Substitutions in a Nanobody Against L,D-Transpeptidase

The target is an L,D-transpeptidase from Gammaproteobacteria, possibly a single domain of it: MKKTLSVLVKMSLFLSASSLAIPLDAAQSKHPKHHKSSVSASIPAEGRKVFIFNPRSLNWSIYGANGKLVRSGKAVGGKGYCPDVKRACRTPVGAYAIYHKEGPHFISSKYPLPRGGASMPWAMFFYKGFAIHGSNEMPGHHASHGCIRVYPNDARWMSGTLPVGTKVVVKSY
The starting binder is a nanobody, and both chains are numbered sequentially from their first residue: QVQLQESGGGLVQAGGSLRLSCAVSGISFRFNLVYWYRQAPGKQRELVAIIIGEDITGYADSAKGRFTISRDNTKNTVYLQMDNLKPEDTAVYYCNAGDVFSDYWGQGTQVTVSS

Computed backbone of the complex, before any changes:
């Protein structure tokens, strides 16, 4: 796949976001819900899509340009310590944006050390080498070197839905 | 109390160049995420370029190879260098600074590219 991605971000402040007919409950993953607070139904509108990773709740949520929740699901991020690199490897907290996307067969050039080769389907890079990507390794705790793992079907849907320029918020651990 | 001020727009002939500036004030820390957008008459606002941190950049297809986003942290300013300008680049150009909790827009600067 080519490294260059076409991005046409259309910012309509008044257009109907109701074209997203997926009810909040229907958009959630089949996995057990956390017993903590639910995902907010809305955020202040930004005129672009927003992806939020909440490491305390092990979830992602996506909001449309109008600030309404589109879909949410399980996410797994970077763990507190990575023995292979002998350092902390938490997903960096902050505000970022998808700047580059890869296809279904993308492979890490770095992990596993030393030669890479780990599958990263539908990788959506948001800061340095950190990406949102599909994974079948979705335990109930943080497990990556900093990437945000989502289920493969969620990653495929995200790749078709989230353009370059989608804001990526990583909340505090 | 974040404020963004764009400057550097104007009238230029096709093939020419402009450098837009987005001066950011009121931030007590180095902001991480800045966008350039543009909006032509009768069209929706569209992404032009992104800078994240010091040097991670992204571009819309219409901008690749012609536009370069950069930043100078000593001046709290983000730039958009626009080369080989075309009439279809005519628009109001806006900068936008995003953080985890907030989203801030400038007032815009007009770029007009004549044939």
């Amino acid at each position: 796949m080519k490294k260059t991605l076409s991005v046409l971000v259309k910012m309509s402040l008044f257009l109907s976001a109701s074209s997203l007919a997926i009810p909040l409950d229907a958009a959630q993953s089949k996995h057990p819900k956390h017993h903590k607070s639910s995902v907010s139904a809305s955020i202040p509108a930004e005129g672009r899509k927003v992806f939020i990773f909440n490491p305390r709740s092990l979830n992602w949520s996506i909001y449309g340009a109008n600030g309404k929740l589109v879909r949410s699901g399980k996410a797994v991020g970077g763990k507190g310590y990575c023995p292979d690199v002998k350092r902390a490897c938490r997903t960096p907290v902050g505000a970022y944006a998808i700047y580059h996307k890869e296809g279904p067969h993308f492979i890490s050039s770095k992990y596993p050390l030393p030669r890479g080769g780990a599958s990263m389907p539908w990788a959506m890079f948001f800061y340095k080498g950190f990406a949102i990507h599909g994974s079948n390794e979705m335990p109930g705790h943080h497990a990556s070197h900093g990437c945000i793992r989502v289920y493969p079907n969620d990653a495929r849907w995200m790749s078709g839905t989230l353009p370059v320029g989608t804001k990526v918020v990583v909340k505090s651990y | 109390q974040v404020q963004l001020q764009e400057s550097g727009g104007g009238l230029v002939q096709a093939g020419g160049s402009l450098r837009l500036s987005c001066a950011v004030s009121g931030i007590s820390f180095r902001f991480n995420l800045v966008y350039w957008y543009r909006q032509a008459p009768g069209k929706q606002r569209e992404l032009v370029a992104i800078i994240i941190g010091e040097d991670i950049t992204g571009y819309a297809d219409s901008a690749k190879g012609r536009f370069t986003i950069s930043r100078d942290n000593t001046k709290n300013t983000v730039y958009l260098q626009m080369d080989n300008l075309k009439p279809e680049d005519t628009a109001v150009y806006y900068c936008n600074a995003g953080d985890v909790f907030s989203d801030y827009w400038g007032q815009g600067t007009q770029v007009t590219v004549s044939s």
Every structure and every verdict on binding below is computed with a structure prediction model; nothing has been measured in the lab.

Problem: Take the starting design as the parent sequence. Gly58, in the binder's CDR2, has no side chain. The first mutant carries Gly58→Ser, which adds a small hydroxyl group. What happens to predicted binding?

Solution: The mutant comes out far behind in the prediction, so the parent sequence stays as it is. In the parent, binder Gly58 only grazes the target's Tyr99. In the mutant, Ser58 rests against the target's Tyr96 instead, and the whole binder is modelled in a different pose. A new contact is therefore no guarantee of a better design. The contacts at this residue do not tell us why the pose moves.

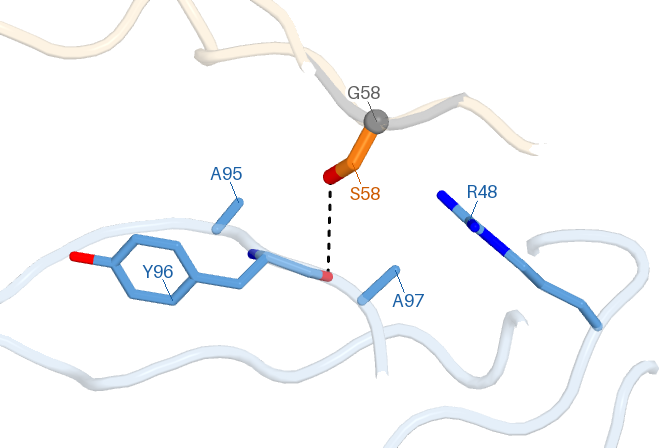
Gly58→Ser with the old binder laid onto the new pose, the old side chain in gray, the new one in orange and target residues Arg48, Ala95, Tyr96 and Ala97 in blue. The close-ups each come from a single predicted structure, whose polar contacts are dashed; the text goes by what most predictions agree on, which may be fewer bonds.

Problem: One residue further along CDR2 is Tyr59. The substitution Tyr59→Arg trades an aromatic ring for a long, positively charged chain. Does the prediction register the change?

Solution: It does: this mutant is predicted to bind worse than the parent sequence, and the substitution is dropped. Yet neither binder Tyr59 nor Arg59 has a steady contact with the target. The contacts leave the result unexplained, and the lesson is simply that a residue away from the interface can still matter to the prediction.

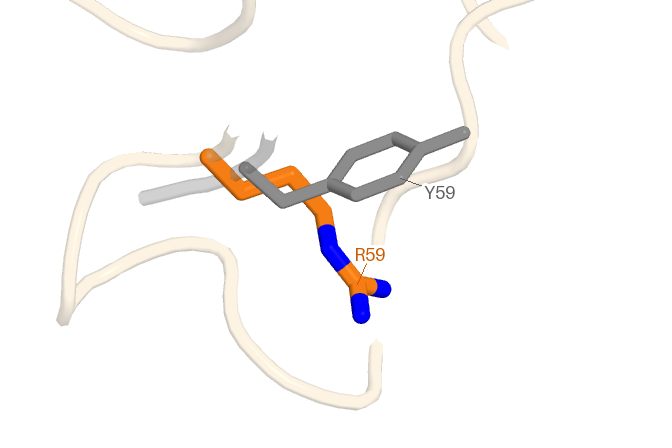
Tyr59→Arg, with no target residue close enough to be drawn.

Problem: Two CDR2 residues now change together, Ile50→Ser and Thr57→Ser. The first swaps a greasy side chain for a small polar one, while the second removes a methyl group and keeps the hydroxyl. How does the pair fare?

Solution: Far worse, by the model's reckoning, and the parent sequence is kept. Binder Ile50 sits against the target's Ala97, and Thr57 makes only slight contact with the target's Tyr99. For the mutant, the model settles on no reliable placement, so no new contacts can be read. A likely reason is that serine is too small and polar to replace isoleucine beside an alanine, but the two substitutions were not separated.

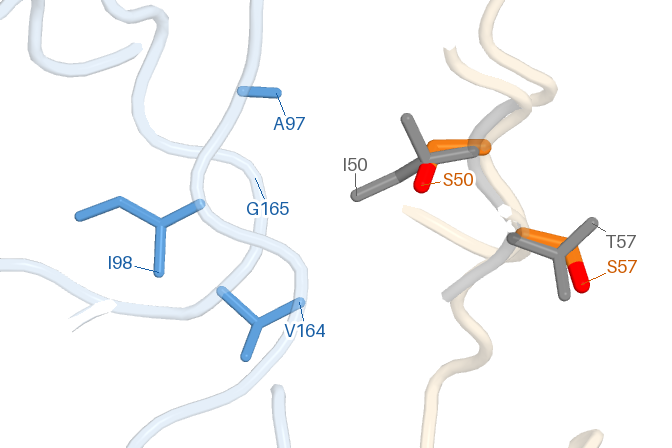
Ile50→Ser and Thr57→Ser, the variant laid onto the earlier design's pose, with target residues Ala97, Ile98, Val164 and Gly165.

Problem: Asp103, in the binder's CDR3, carries a negative charge. The substitution Asp103→Ser removes the charge and leaves a small hydroxyl. Is the charge worth having here?

Solution: The mutant comes out ahead in the prediction and becomes the new parent sequence, so Ser103 is carried forward. Asp103 has mixed company on the target: it forms a salt bridge with Arg48 but also lies close to Glu46, which has the same negative charge. Ser103 touches both only lightly. The inference is that relief from the repulsion by Glu46 outweighs the loss of the salt bridge.

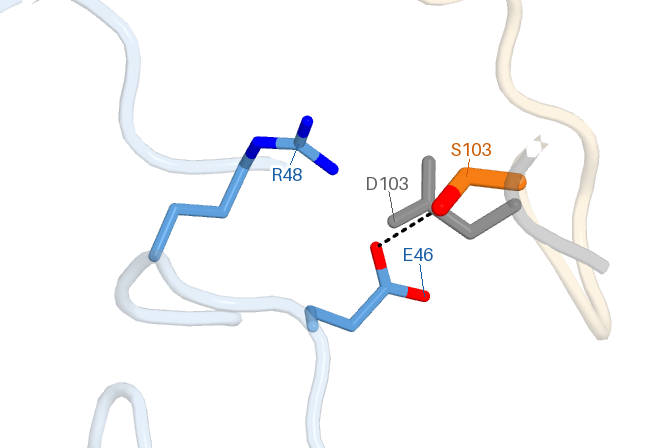
Asp103→Ser, with target residues Glu46 and Arg48.

Problem: On this new parent, Ile50→Ser in CDR2 is paired with Asn96→Tyr in CDR3. The second substitution replaces a compact amide with a large aromatic ring. What does the model make of the two together?

Solution: This mutant falls far behind, and neither substitution is kept. In the parent, binder Ile50 lies against the target's Ala97 and Val164, while Asn96 hydrogen-bonds to the target's Arg48. The mutant has no pose that can be trusted. Loss of greasy surface at 50 and added bulk at 96 could each be to blame, and this test cannot divide the damage between them.

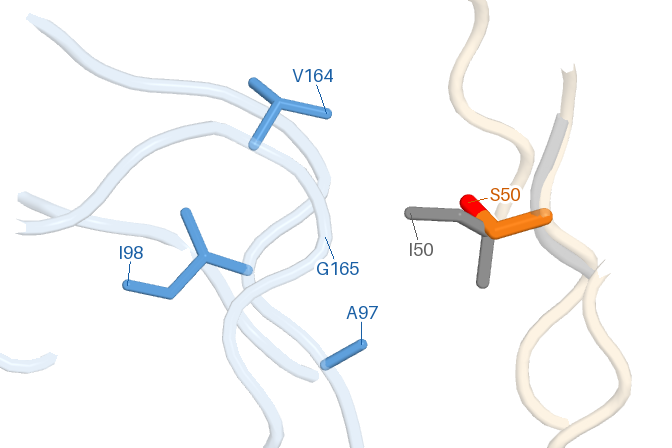
Ile50→Ser, the variant laid onto the earlier design's pose, with target residues Ala97, Ile98, Val164 and Gly165.

Problem: Attention shifts to CDR1, where Leu33→Ala and Tyr35→Arg are made together. One trims a greasy side chain, and the other exchanges an aromatic ring for a positive charge. Can the interface absorb both?

Solution: Not according to the prediction, which places the mutant far behind the parent sequence; both are discarded. Binder Leu33 had covered the target's Ala95, Tyr96 and Lys167. Tyr35 had packed on Arg48, Ala97 and Gly165, with its side chain hydrogen-bonded to the backbone of Gly165. In the mutant's different pose, Ala33 sits on the target's Tyr99, and Arg35 just grazes Tyr99 and His100. One plausible reason is that an arginine at 35 would bring positive charge towards the target's Arg48, though the share owed to each substitution is unknown.

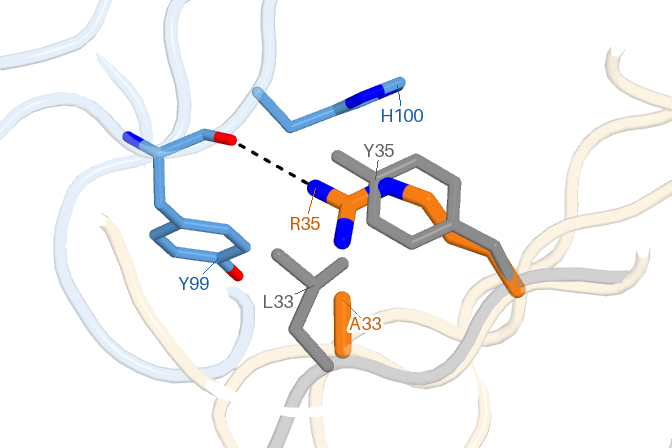
Tyr35→Arg and Leu33→Ala, the old binder laid onto the new pose, with target residues Tyr99 and His100.

Problem: Leu33→Val is a gentler trim in CDR1. It comes with Ile52→Pro in CDR2, which puts a compact ring in place of a branched chain. Both new residues are still nonpolar. Is that enough?

Solution: The mutant is predicted to bind far worse, and the parent sequence stands. Leu33 contacts the target's Ala95, Tyr96 and Lys167, and Ile52 contacts Tyr96, Ala97, Tyr99 and Tyr127. No dependable pose emerges for the mutant, so what replaces those contacts is unknown. Both new side chains are smaller than the old ones, which probably leaves the target's surface less well covered; which loss counts for more remains open.

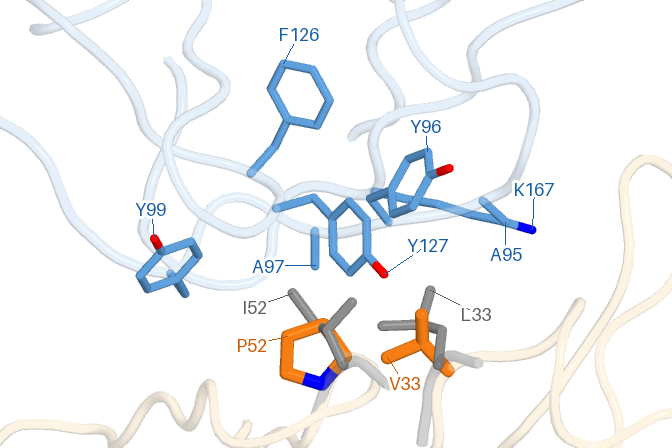
Ile52→Pro and Leu33→Val, the variant laid onto the earlier design's pose, with target residues Ala95, Tyr96, Ala97, Tyr99, Phe126, Tyr127 and Lys167.

Problem: The next mutant joins Leu33→Arg in CDR1 to Asp99→Gly in CDR3. A greasy side chain gains a positive charge, and an acidic one disappears altogether. Where does this leave the binder?

Solution: Far behind the parent sequence in the prediction, so nothing is carried forward. Leu33 rests partly on the target's Lys167, and the backbone of binder Asp99 hydrogen-bonds to that same lysine. The model finds no convincing pose for the mutant. Arg33 would probably set positive charge against positive charge at Lys167, but the glycine arrived at the same time and may share the blame.

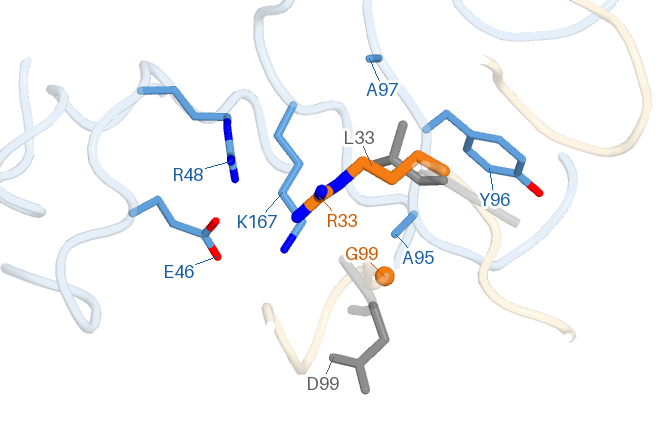
Leu33→Arg and Asp99→Gly, the variant laid onto the earlier design's pose, with target residues Glu46, Arg48, Ala95, Tyr96, Ala97 and Lys167.

Problem: Thr57→Gln in CDR2 is combined with Asn96→His in CDR3. Both new side chains are polar and larger than the ones they replace. Do they serve as well?

Solution: The mutant comes out far behind, and the parent sequence remains. The contacts would not have led us to expect this. Gln57 brushes the target's Tyr99 much as Thr57 did. His96 keeps the hydrogen bond to the target's Arg48 and also packs against it, while binder Leu33 gains contact with Ala97. Nothing in that list explains so large a drop, which is a warning against judging a design by its contacts alone.

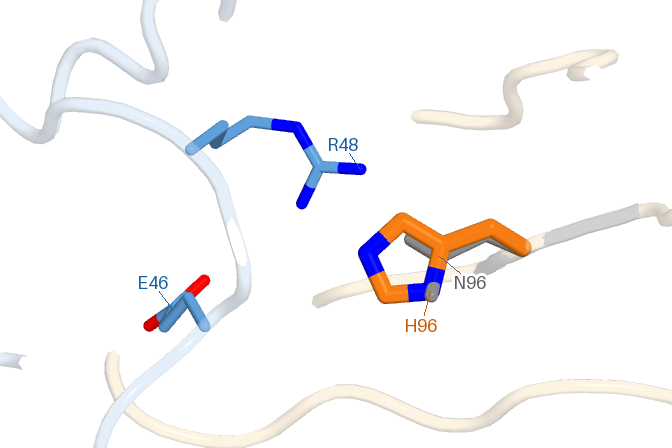
Asn96→His, the old binder laid onto the new pose, with target residues Glu46 and Arg48.

Problem: Two isoleucines in CDR2 change at once, by Ile50→His and Ile56→Val. The first becomes polar and aromatic, and the second loses one carbon. How much does the model mind?

Solution: A great deal: predicted binding is far worse, and both substitutions are abandoned. In the parent, Ile50 packs on the target's Ala97 and Val164, and Ile56 on Tyr99, Tyr127 and Lys128. The mutant's placement is too uncertain to read. Histidine's polarity probably suits the nonpolar neighbours of residue 50 poorly, although the effect of the valine cannot be separated out.

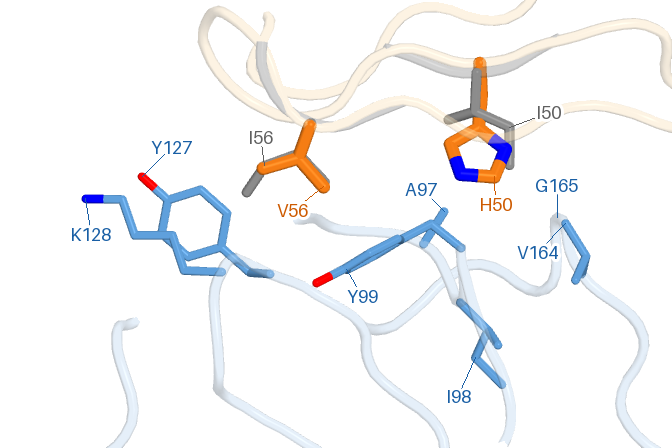
Ile56→Val and Ile50→His, the variant laid onto the earlier design's pose, with target residues Ala97, Ile98, Tyr99, Tyr127, Lys128, Val164 and Gly165.

Problem: Val100 lies in CDR3. The single substitution Val100→Ile adds one carbon and changes nothing else about the chemistry. Does the extra carbon count?

Solution: The mutant comes out level with the parent sequence, which is therefore left unchanged. Val100 and Ile100 both pack on the target's Gly94 and Val169. With the same neighbours and the same greasy character, a neutral result is easy to accept.

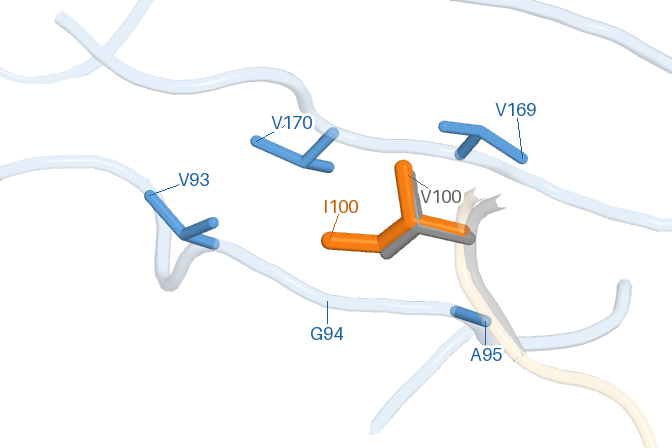
Val100→Ile, with target residues Val93, Gly94, Ala95, Val169 and Val170.

Problem: Now CDR2 receives two large aromatic residues, through Ile52→Trp and Thr57→Phe. The target has several tyrosines nearby. Do the rings help?

Solution: They do not; the mutant is predicted to bind far worse, and the parent sequence is retained. Trp52 hydrogen-bonds through its side chain to the backbone of the target's Ala95 and still packs on Tyr96 and Tyr127, but the contacts Ile52 had with Ala97 and Tyr99 are gone. Phe57 touches Tyr99 as lightly as Thr57 did. Tryptophan may simply be too bulky for the place isoleucine fills, with the caveat that Phe57 came along.

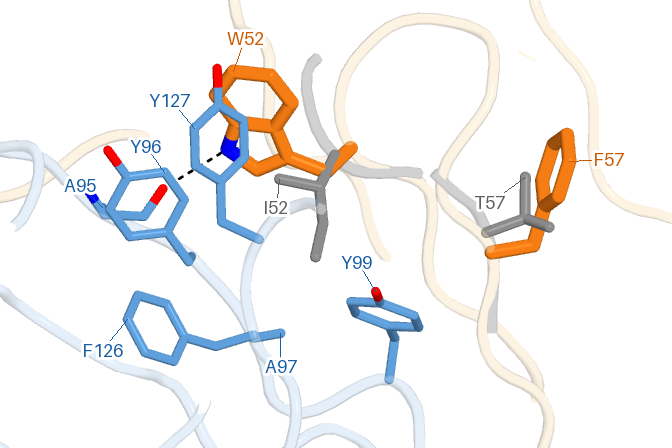
Ile52→Trp and Thr57→Phe, with target residues Ala95, Tyr96, Ala97, Tyr99, Phe126 and Tyr127.

Problem: Val100→Ile returns, this time with Phe29→Tyr in CDR1, which adds a hydroxyl to an aromatic ring. Does the company change the result?

Solution: This mutant comes out ahead in the prediction, and both Tyr29 and Ile100 join the parent sequence. Ile100 packs on the target's Gly94 and Val169, just as valine did. Since that substitution alone made no difference, the gain points to Tyr29 or to the pair acting together. But neither Phe29 nor Tyr29 has a steady contact with the target, so the contacts do not show how the gain arises.

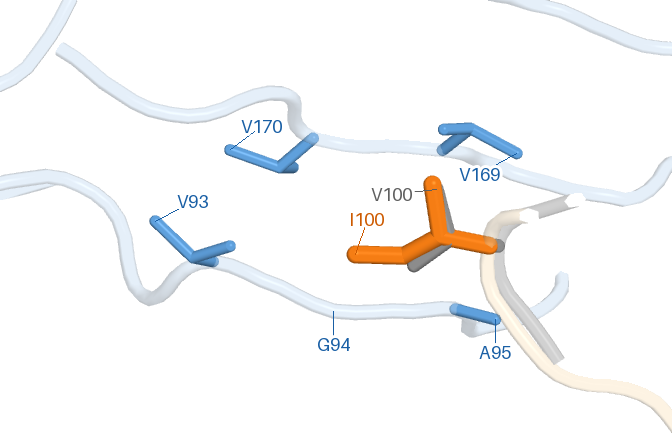
Val100→Ile, with target residues Val93, Gly94, Ala95, Val169 and Val170.

Problem: Leu33→Ile, in CDR1, keeps the size and greasiness of the side chain but changes its shape. Alongside it, Asp99→Trp puts a large aromatic ring in CDR3. What follows?

Solution: The mutant drops far behind the parent sequence, and neither substitution survives. The binder shifts to another pose, where Ile33 packs on the target's Tyr99 and His100 instead of Ala95, Tyr96 and Lys167. Trp99 has no steady contact, and the backbone hydrogen bond from residue 99 to Lys167 is lost. Tryptophan's bulk may be what unsettles the old arrangement, but the altered shape at 33 is an equally open possibility.

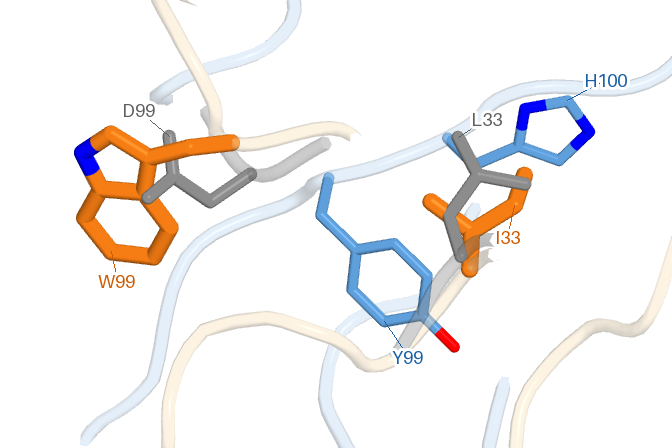
Leu33→Ile and Asp99→Trp, the old binder laid onto the new pose, with target residues Tyr99 and His100.

Problem: Two glycines acquire side chains together: Gly58→Ser in CDR2, met earlier on its own, and Gly98→Asn in CDR3. What does the model say of the pair on the current parent?

Solution: The mutant is predicted to bind better, and Ser58 and Asn98 are carried into the parent sequence. Gly98 had only skimmed the target's Ala95, whereas Asn98 hydrogen-bonds to Lys167 and packs on it. Ser58 now packs on Tyr99. Elsewhere, binder Leu33 gains Ala97 and Ser103 gains Glu46, while Leu47 loses Val164 and Ile50 loses Ala97. Asn98, a polar partner for a charged lysine, is the likelier source of the gain, since Ser58 alone fared badly before. That earlier test used a different parent, however, so the credit is not settled.

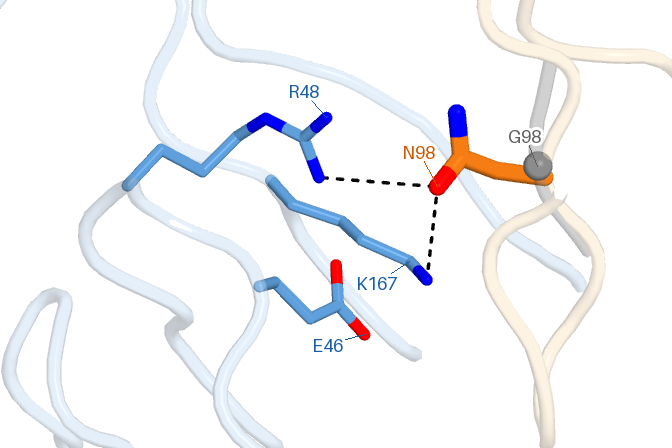
Gly98→Asn, with target residues Glu46, Arg48 and Lys167.

Problem: Leu33→Phe is tried by itself in CDR1. The side chain stays greasy but becomes a larger, flat ring. Is greasiness all that residue 33 needs?

Solution: Apparently not, for the mutant comes out far behind and leucine is kept. Leu33 packs on the target's Ala95, Tyr96, Ala97 and Lys167. With phenylalanine, the model no longer offers a trustworthy pose. No other substitution is involved, so the fall belongs to this one, and the ring's size and shape are the probable cause.

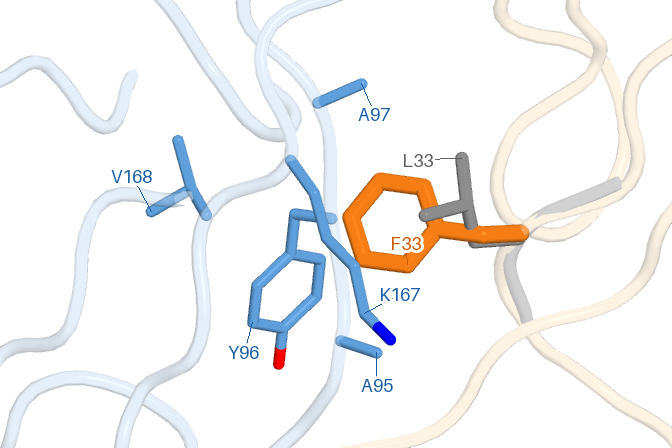
Leu33→Phe, the variant laid onto the earlier design's pose, with target residues Ala95, Tyr96, Ala97, Lys167 and Val168.

Problem: Asn96→Gln, in CDR3, keeps the amide group and lengthens the side chain by one carbon. Does the amide do its work from further out?

Solution: The longer mutant is predicted to bind worse, though the drop is not among the large ones, and Asn96 stays. Gln96 keeps the hydrogen bond to the target's Arg48 and adds another from its side chain to the backbone of Glu46. On contacts alone it should look better, so they do not account for the result.

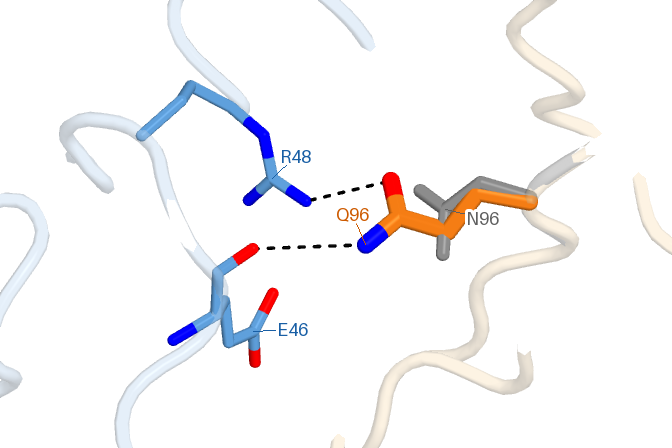
Asn96→Gln, the old binder laid onto the new pose, with target residues Glu46 and Arg48.

The best design overall is thus the parent sequence carrying Phe29→Tyr, Gly58→Ser, Gly98→Asn, Val100→Ile and Asp103→Ser, and it is predicted to bind far better than the starting design: QVQLQESGGGLVQAGGSLRLSCAVSGISYRFNLVYWYRQAPGKQRELVAIIIGEDITSYADSAKGRFTISRDNTKNTVYLQMDNLKPEDTAVYYCNANDIFSSYWGQGTQVTVSS

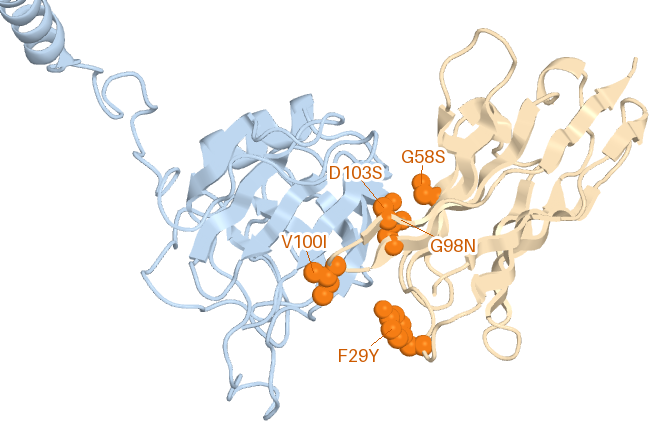
The whole final complex, with the target in pale blue, the binder in pale orange and the side chains that differ from the start as orange spheres.

What does this target want from a binder? The predictions favor a greasy centre with a polar rim. At the centre, Leu33 covers the target's Ala95, Tyr96, Ala97 and Lys167. Every replacement tried there falls far behind, though only phenylalanine was tested alone. Ile52 and Ile56 cover Tyr99 and Tyr127, with Ile52 also reaching Tyr96 and Ala97. The changes tried at both, and the polar ones at Ile50, did badly, always in company, so the case for medium-sized greasy side chains there is strong but not isolated. Residue 100 accepts valine or isoleucine against Gly94 and Val169.

Around the rim, the predictions favor a short amide at 96 facing Arg48, a polar side chain such as asparagine at 98 facing Lys167, and an uncharged serine at 103 beside Glu46. Tyr35, which also meets Arg48 and Gly165, is best left alone, as is Asp99, whose backbone holds Lys167; the evidence for both comes from paired changes. Things to avoid are negative charge close to Glu46, probably positive charge close to Arg48 or Lys167, and oversized rings in the greasy centre. Ser58 should be treated as dependent on its surroundings, and residues 29 and 59 as reminders that the prediction can respond to positions with no steady contact at all.